# Designing a minibinder for a UbiD family decarboxylase

The target is a UbiD family decarboxylase from Nitrososphaerota, possibly a single domain of it.

Target sequence: MSQIEAQYNEFTNAITQTVSNVDVNLLVKMMYLERKLPDAPPMVELVVDYNSGTNMQNKSEAIRAKYGFPMNVGEHGLTLVGQMGVPLVEEISKDRDIHFISGKATPASY

Starting binder: DDDSEEFAEDAISAIIEKFRDAGGSGSLSSVFDAALDLMYRSIHEKFGDDEAPDRFMEEFDEAIDDLADDDDFTVKKLFEILVEALEEFVEALS

Predicted complex (target, then binder):
């Protein structure tokens, strides 16, 4: 393993130890975009996959009540679209019924 | 070359330690900002020049803006750009 690859792995592991169920590529891109425009959170399409047996109606209602994002609700997850920052994704990720969170981020003024 | 590689490795190791130390407290965004501040200060201490960190950050931001426009953004590509930029920057100023 090259030294650069070892450092890359250590970096990604350090992040996943804090937030273990979120795509690290999404998080780091969001952090970069937030740094560039601190008062304008990036536009994010967040894909939230829940564990089997999760009541998706209850989860979607809770998220809509708390955050108010447009969403599509599927059999095993939901997709949120809106301006959001890393702290909001971290907060969502703390729900133990969530298996994995992924998505895409673009600059807000786009 | 050997000195520029060592500087890049040390700076990146300091960033990684910052994320490790953040376990269970604060947001990742605030840890990320602190890690970049640490890198900024490391460049300042290396060169003793207030403008060197600003020039590095401007060049790095330009390279990352090109990557961020690409749908294929990955931490691996970001890390490769960071390492190369640090090594080239140190070599250019040595």
């Amino acid at each position: 393993m090259s030294q650069i690859e070892a450092q890359y792995n250590e970096f990604t592991n350090a992040i996943t130890q804090t937030v273990s169920n979120v795509d690290v590529n999404l998080l780091v891109k969001m952090m970069y975009l937030e740094r560039k425009l601190p008062d304008a959170p990036p536009m994010v399409e967040l894909v939230v996959d829940y564990n089997s047996g999760t009541n998706m109606q209850n989860k979607s209602e809770a998220i809509r009540a708390k955050y108010g994002f447009p969403m599509n609700v599927g059999e095993h997850g939901l997709t949120l679209v809106g301006q959001m920052g890393v702290p909001l994704v971290e907060e969502i990720s703390k729900d133990r019924d969530i298996h994995f969170i992924s998505g895409k981020a673009t600059p807000a003024s786009y | 070359d050997d000195d520029s590689e060592e500087f890049a490795e040390d700076a990146i190791s300091a960033i990684i330690e910052k994320f490790r130390d953040a376990g269970g407290s604060g947001s990742l965004s605030s840890v990320f900002d602190a890690a970049l501040d640490l890198m900024y200060r490391s460049i300042h201490e290396k060169f003793g020049d207030d403008e060197a960190p600003d020039r590095f950050m401007e060049e790095f931001d330009e390279a990352i803006d090109d990557l961020a426009d690409d749908d294929d953004f990955t931490v691996k590509k970001l890390f490769e750009i960071l390492v190369e930029a640090l090594e080239e920057f140190v070599e250019a100023l040595s």

All structures and outcomes here are computational predictions about the interface, not measurements.

## 1. Ser27Lys, Leu28Lys and Asp61Val

The binder's loop residue Ser27 grazes target Glu90. In helix 2, its Leu28 lies against target Thr18, Val19, Met31 and Glu90, and in helix 3 its Asp61 salt-bridges target Arg35 and hydrogen-bonds to target Tyr32.

Following these swaps, the binder is predicted to bind far less tightly, and the starting design remains the current lead. The mutant cannot be placed reliably. Putting a charge on a largely nonpolar patch and removing a salt bridge could both contribute.

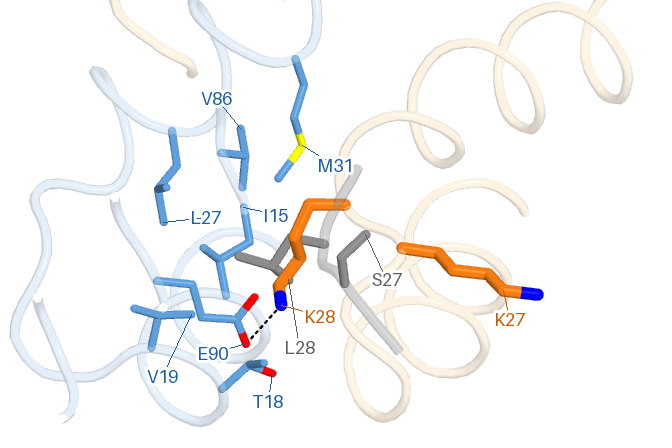
Leu28Lys and Ser27Lys near target Thr18, Val19, Met31 and Glu90, with old side chains gray, new ones orange and target residues blue. In every panel, a dashed line is a polar contact in that particular model; the text goes by what most predictions agree on, which may be fewer bonds.

## 2. Ile12Met

Ile12, in the binder's helix 1, rests against target Gln7.

The swap appears detrimental to predicted binding and is dropped. No dependable binding geometry emerges, but methionine's longer, more flexible chain may fit less snugly here.

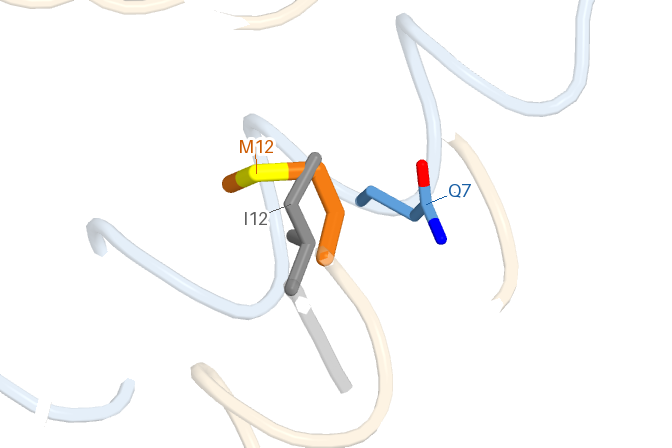
Ile12Met beside target Gln7.

## 3. Glu9Tyr, Ile12Asn and Leu28Tyr

In helix 1, binder Glu9 touches target Gln3 and makes a backbone hydrogen bond with target Gln7, which binder Ile12 also contacts. Binder Leu28 covers the patch around target Val19.

The predicted binding outlook is negative, so the lead stands. The mutant's placement is uncertain. Asparagine gives up nonpolar surface and either tyrosine might crowd its site, but the effects cannot be separated.

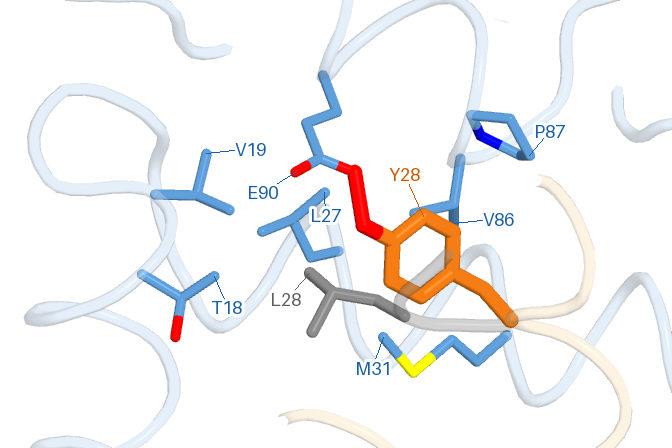
Leu28Tyr among target Thr18, Val19, Met31 and Glu90.

## 4. Ser13Asn

Binder Ser13, in helix 1, hydrogen-bonds to target Gln7.

This mutant is computed to be about level with the current lead and is not adopted. Asparagine keeps the bond, suggesting that either small polar side chain can serve the target's amide.

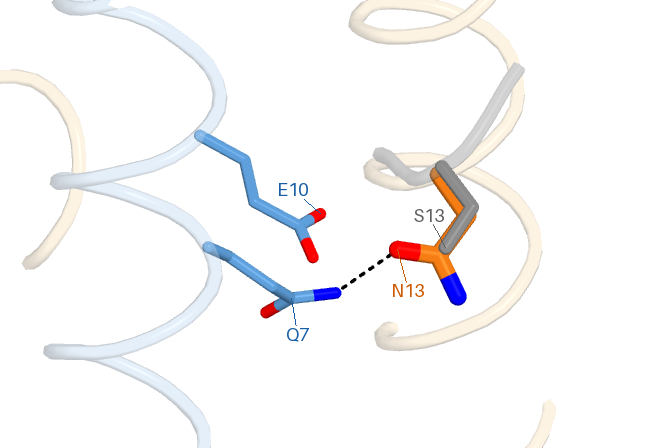
Ser13Asn with target Gln7 and Glu10.

## 5. Ser13Gly, Phe32His and Val75Gly

Binder Ser13 bonds to target Gln7, and binder Phe32, in helix 2, meets target Met31. In helix 4, binder Val75 nestles among target Phe11, Thr12, Val24, Asn25 and Val28.

The modelled mutant associates far less readily and is discarded. It has no trustworthy position on the target. Glycines remove side chains and tend to destabilize helices, while histidine is more polar than phenylalanine; any of this could matter.

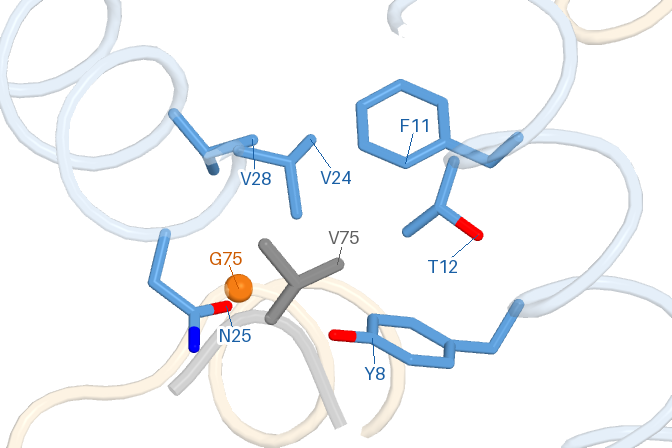
Val75Gly surrounded by target Tyr8, Phe11, Thr12, Val24, Asn25 and Val28.

## 6. Ala68Val

Binder Ala68, in helix 3, touches target Tyr32 and makes a backbone hydrogen bond with target Lys29.

With this swap, the binder is expected to bind more tightly and becomes the current lead. Valine keeps both contacts and also reaches target Leu33 and Pro107. Its extra methyl groups probably cover nonpolar surface that alanine leaves bare.

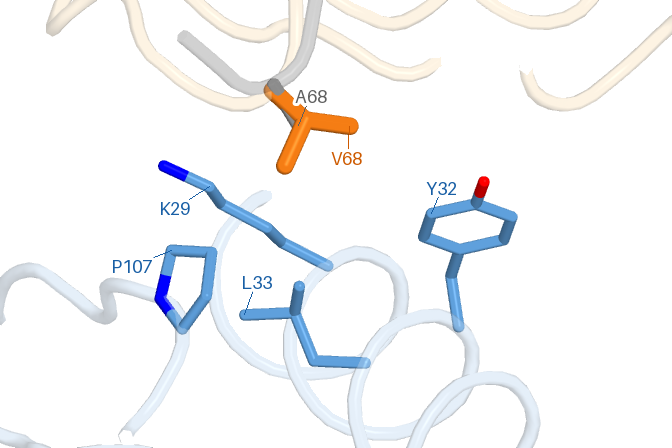
Ala68Val with target Lys29, Tyr32, Leu33 and Pro107.

## 7. Ile16Tyr, Phe32Leu and Val75Tyr

Binder Ile16, in helix 1, contacts target Gln7, Glu10 and Phe11. Binder Phe32 now spans target Met31, Tyr32 and Arg35, and binder Val75 fills the pocket by target Phe11 and Val28.

Together the swaps appear severely detrimental to predicted binding, and none is kept. No reliable complex is obtained. Tyrosine may be too bulky for sites that hold compact branched residues, and leucine may cover less than phenylalanine.

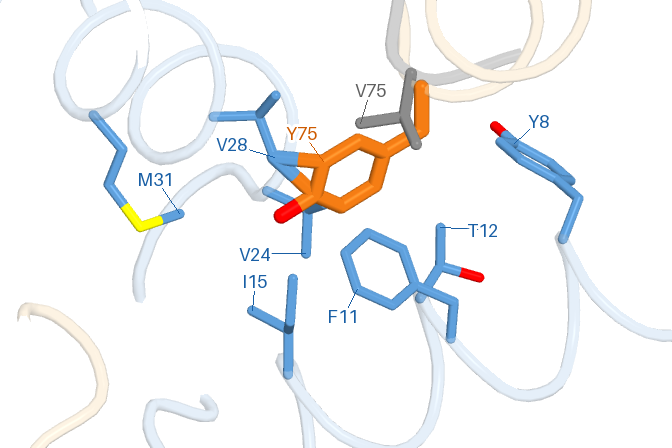
Val75Tyr amid target Tyr8, Phe11, Val24 and Val28.

## 8. Ile64Leu and Phe73Gln

Binder Ile64, in helix 3, leans on target Tyr32. From the following loop, binder Phe73 lies across target Asn25, Val28 and Lys29.

The predicted outlook for binding is strongly negative, leaving the lead unchanged. The mutant's position is unresolved. Replacing an aromatic ring with a polar amide is the more drastic change and the likelier cause, though it is not tested alone.

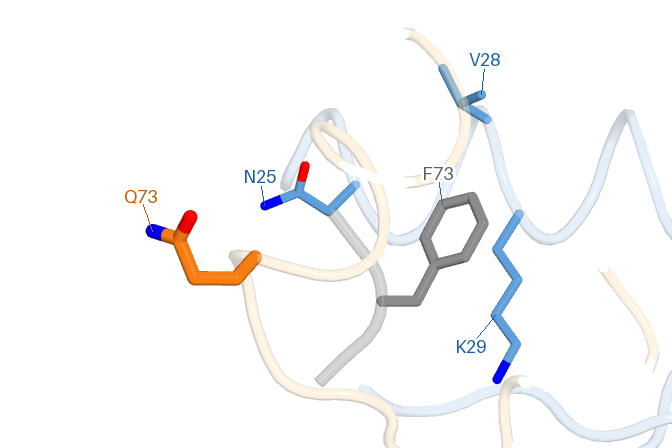
Phe73Gln, overlaid on the earlier design's pose, with target Asn25, Val28 and Lys29.

## 9. Glu9Val, Ile16Tyr and Val75Asp

Binder Glu9 and Ile16 line the target helix running through Gln3, Gln7 and Phe11, while binder Val75 occupies its mostly nonpolar pocket.

This mutant is computed to be far looser than the current lead and is set aside. Its placement is again unreliable. Burying aspartate's charge would be costly, although Ile16Tyr is also common to this mutant and mutant 7.

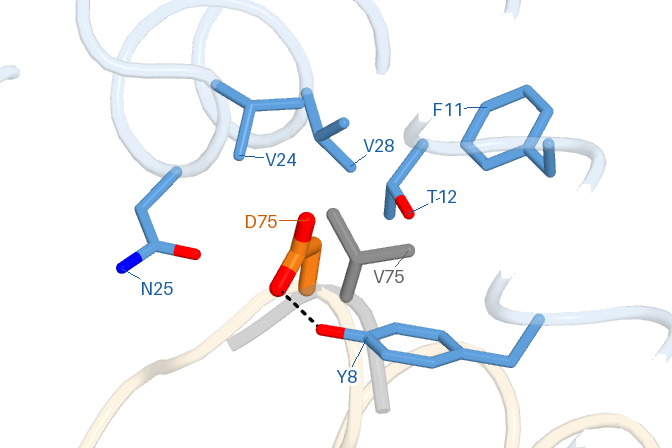
Val75Asp among target Tyr8, Phe11, Val24 and Val28.

## 10. Ser13Pro and Phe19Gly

In binder helix 1, Ser13 bonds to target Gln7, and Phe19 rests on target Phe11 and Ile15.

The modelled mutant associates far less readily, so the lead stays. Proline touches target Gln7 without the hydrogen bond, and glycine makes no lasting contact. Binder Glu9 also loses its backbone bond to target Gln7. Lost packing and a distorted helix are both plausible causes.

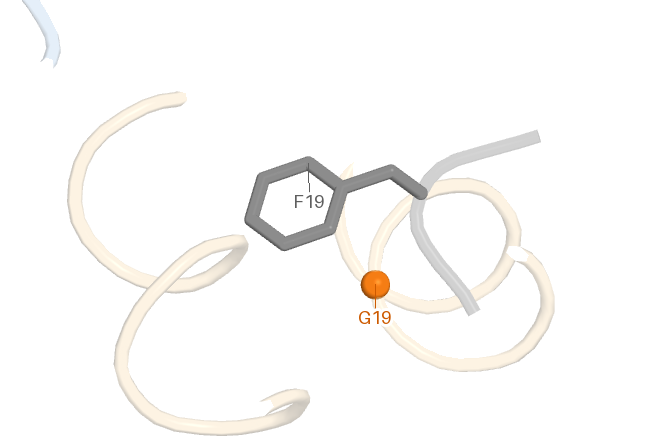
Phe19Gly, with the old binder overlaid on the new pose and no target residue close enough to draw.

## 11. Ser13Asn, Ser29Asn and Lys76Leu

Binder Ser13 bonds to target Gln7. In the current lead, Ser29 of helix 2 only brushes target Glu34, Val86 and Pro87, and Lys76 of helix 4 lies against target Tyr8.

After these swaps, the binder is predicted to bind more tightly, and all three are carried forward. Binder Asn13 keeps its bond, Asn29 hydrogen-bonds to target Glu34, and Leu76 touches target Glu5 as well as Tyr8. Since Ser13Asn alone was neutral, the gain probably comes from asparagine's longer reach at 29, leucine's nonpolar fit at 76, or both.

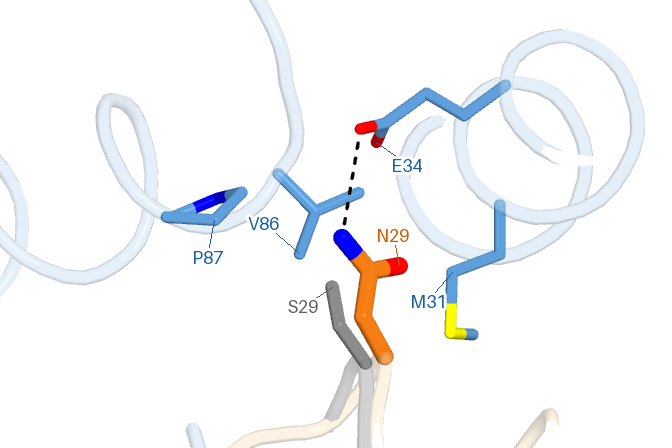
Ser29Asn near target Met31, Glu34, Val86 and Pro87.

## 12. Asp69Glu

Binder Asp69, at the end of helix 3, makes only glancing contact with target Pro107.

The swap appears inconsequential for predicted binding and is not retained. Glutamate finds no consistent partner, as might be expected for a like-charged replacement at the rim.

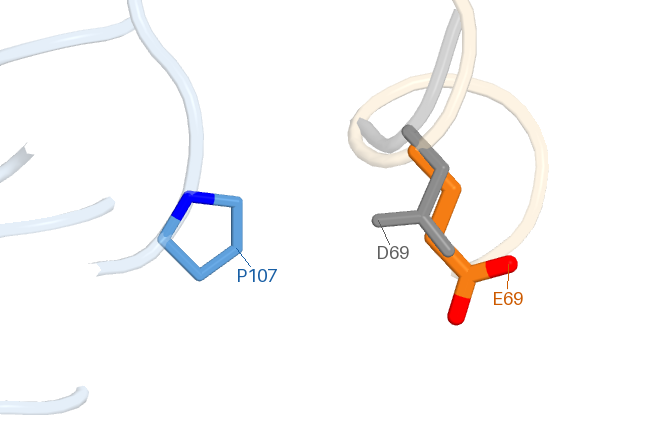
Asp69Glu near target Pro107.

## 13. Asn29Ser, Glu62Arg and Ile64Val

Binder Asn29 bonds to target Glu34. In helix 3, binder Glu62 has no regular target partner, and Ile64 contacts target Tyr32.

The computed binding outlook is negative, and the lead holds. Serine still bonds to target Glu34, valine still meets target Tyr32, and arginine engages nothing. Elsewhere, binder Asp71 loses a salt bridge to target Lys104, and binder Leu76 leaves target Glu5. These indirect losses may matter, as the swapped residues' contacts explain little.

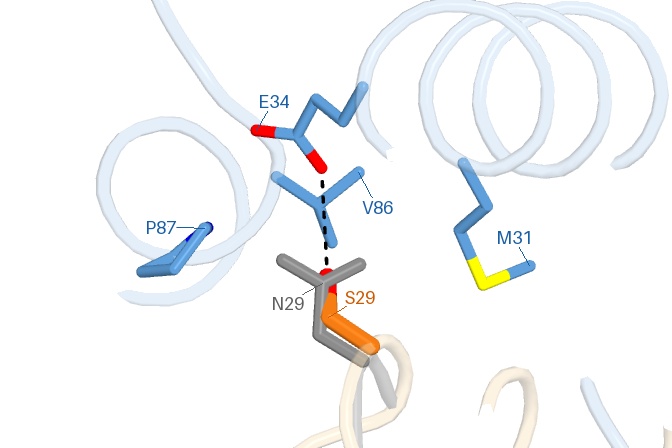
Asn29Ser with target Met31, Glu34, Val86 and Pro87.

## 14. Glu9Val and Ile12Met

Binder Glu9 now hydrogen-bonds to target Gln3, in addition to its backbone bond with target Gln7. Binder Ile12 sits against that same Gln7.

This mutant is predicted to be looser than the current lead and is dropped. Valine keeps the backbone bond but loses the bond to target Gln3, and methionine only skims target Gln7. This fits the earlier result for Ile12Met alone, so valine's share is unclear.

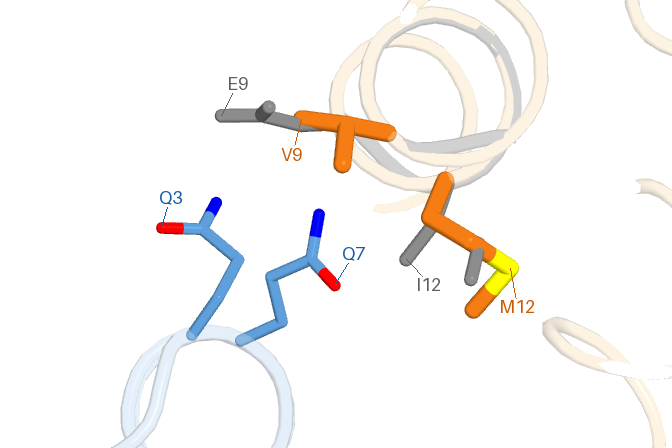
Glu9Val and Ile12Met beside target Gln3 and Gln7.

## 15. Ile12Leu, Ile64Leu and Glu80Tyr

Binder Ile12 contacts target Gln7, binder Ile64 contacts target Tyr32, and binder Glu80, in helix 4, touches target Ile4.

The modelled mutant associates more readily and takes over as the current lead. Both leucines keep their partners, while tyrosine lies against target Ile4 and adds a hydrogen bond to target Ser2. A ring plausibly suits isoleucine better than a carboxylate does, but no swap is isolated. Tolerance of Leu64 here strengthens the suspicion of Phe73Gln in mutant 8.

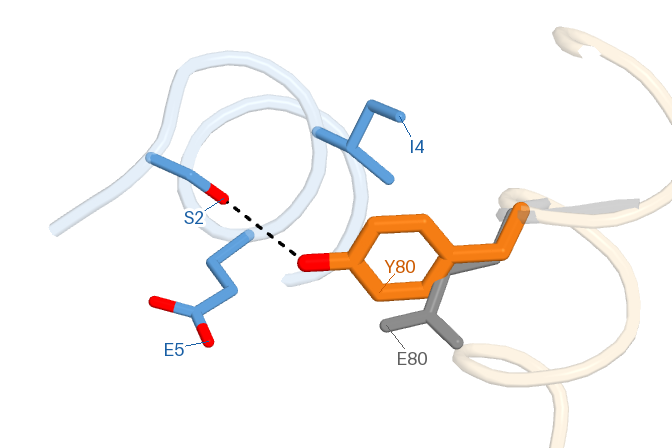
Glu80Tyr with target Ser2, Ile4 and Glu5.

## 16. Val68Pro and Leu76Val

Binder Val68 touches target Tyr32, Leu33 and Pro107, with a backbone bond to target Lys29. Binder Leu76 contacts target Glu5 and Tyr8.

Following these swaps, the binder is expected to bind far less tightly, and neither is kept. The complex cannot be modelled with confidence. Proline may disrupt the end of helix 3, and the shorter valine may reach target Tyr8 poorly.

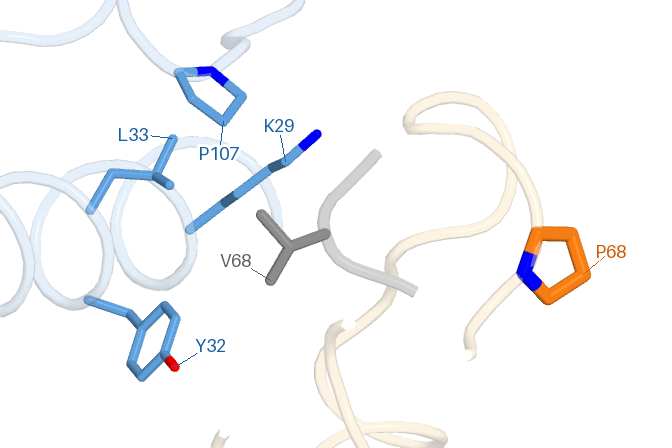
Val68Pro, overlaid on the earlier design's pose, with target Lys29, Tyr32, Leu33 and Pro107.

## 17. Leu78Phe and Phe79Val

In binder helix 4, Leu78 just reaches target Val28, while Phe79 lies against target Gln7, Tyr8 and Phe11.

The pair appears beneficial to predicted binding, giving a new lead. Binder Phe78 settles against target Val28 and Tyr32, whereas Val79 only grazes target Ile4 and Phe11. Binder Phe19 gains contact with target Met31, though binder Tyr80 loses its bond to target Ser2. Moving the ring along the helix may let the surfaces fit better, but neither swap can be credited alone.

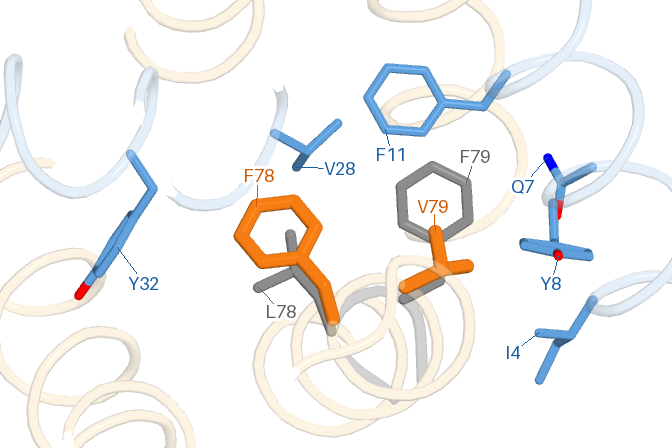
Phe79Val and Leu78Phe with target Ile4, Gln7, Tyr8, Phe11, Val28 and Tyr32.

## 18. Ala8Phe

Binder Ala8, in helix 1, has no persistent contact with the target.

The predicted binding outlook is strongly negative, so alanine stays. Phenylalanine does not engage the target either, yet binder Glu9 loses its backbone bond to target Gln7, binder Phe19 leaves target Met31, and binder Asp61 leaves target Lys36. The effect seems indirect, perhaps from the ring disturbing the binder's own packing.

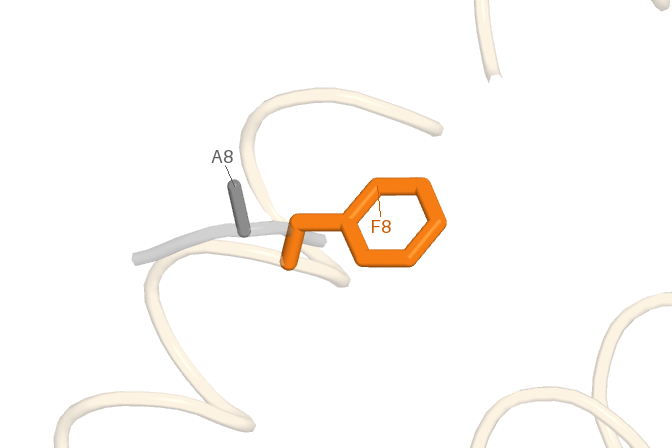
Ala8Phe, with no target residue near enough to draw.

## 19. Phe19Gly

Binder Phe19 now rests against target Phe11, Ile15 and Met31.

This mutant is computed to be far looser than the current lead and is discarded. Glycine holds none of those contacts, and probably leaves a nonpolar cavity and a less stable helix. This swap alone could therefore account for the result of mutant 10.

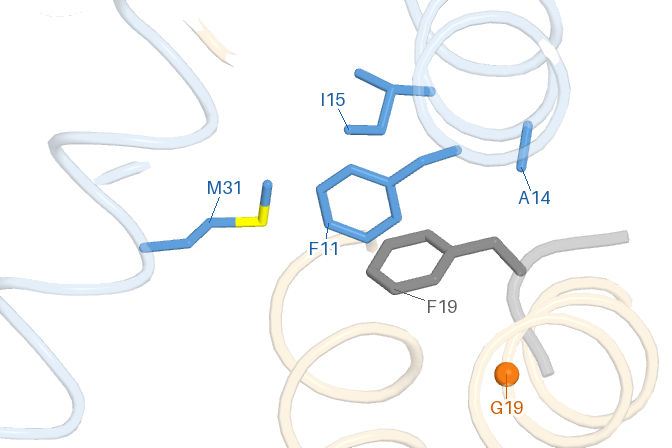
Phe19Gly with target Phe11, Ala14, Ile15 and Met31.

## What this target wants

The best design is mutant 17, predicted to bind far better than the start, with a confidently modelled interface. It carries Ile12Leu, Ser13Asn, Ser29Asn, Ile64Leu, Ala68Val, Lys76Leu, Leu78Phe, Phe79Val and Glu80Tyr.

Final binder: DDDSEEFAEDALNAIIEKFRDAGGSGSLNSVFDAALDLMYRSIHEKFGDDEAPDRFMEEFDEALDDLVDDDDFTVLKFVYILVEALEEFVEALS

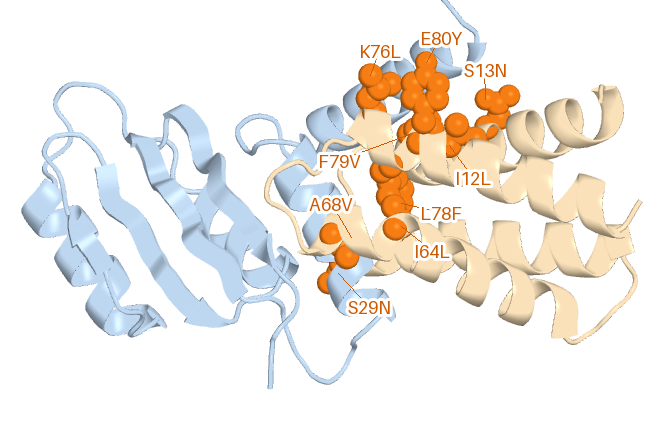
The final complex, with the target pale blue, the binder pale orange and side chains that differ from the start as orange spheres.

The predictions favor a nonpolar center. The clearest evidence is for binder Phe19, against target Phe11, Ile15 and Met31, and binder Val68, against target Tyr32 and Leu33. Mutants with combined swaps also support branched aliphatic residues at binder positions 16, 28, 64, 75 and 76, and aromatic rings at 32, 73, 78 and 80. Position 12 accepts isoleucine or leucine.

Around that center, the favored design places matching polar groups. Binder Glu9, Asn13 and Asn29 hydrogen-bond to target Gln3, Gln7 and Glu34, respectively. Binder Arg20 pairs with target Glu10, binder Asp33 and Asp37 with target Arg35, binder Asp65 with target Lys36, and binder Asp71 with target Lys104. Most of these pairings are not tested individually.

The predictions argue against methionine at binder position 12, glycine at 19 and phenylalanine at 8, even though position 8 makes no steady target contact. With less certainty, they also disfavor prolines in the contacting helices, tyrosine at 16, a polar residue at 73, and charged or oversized side chains at 28 and 75.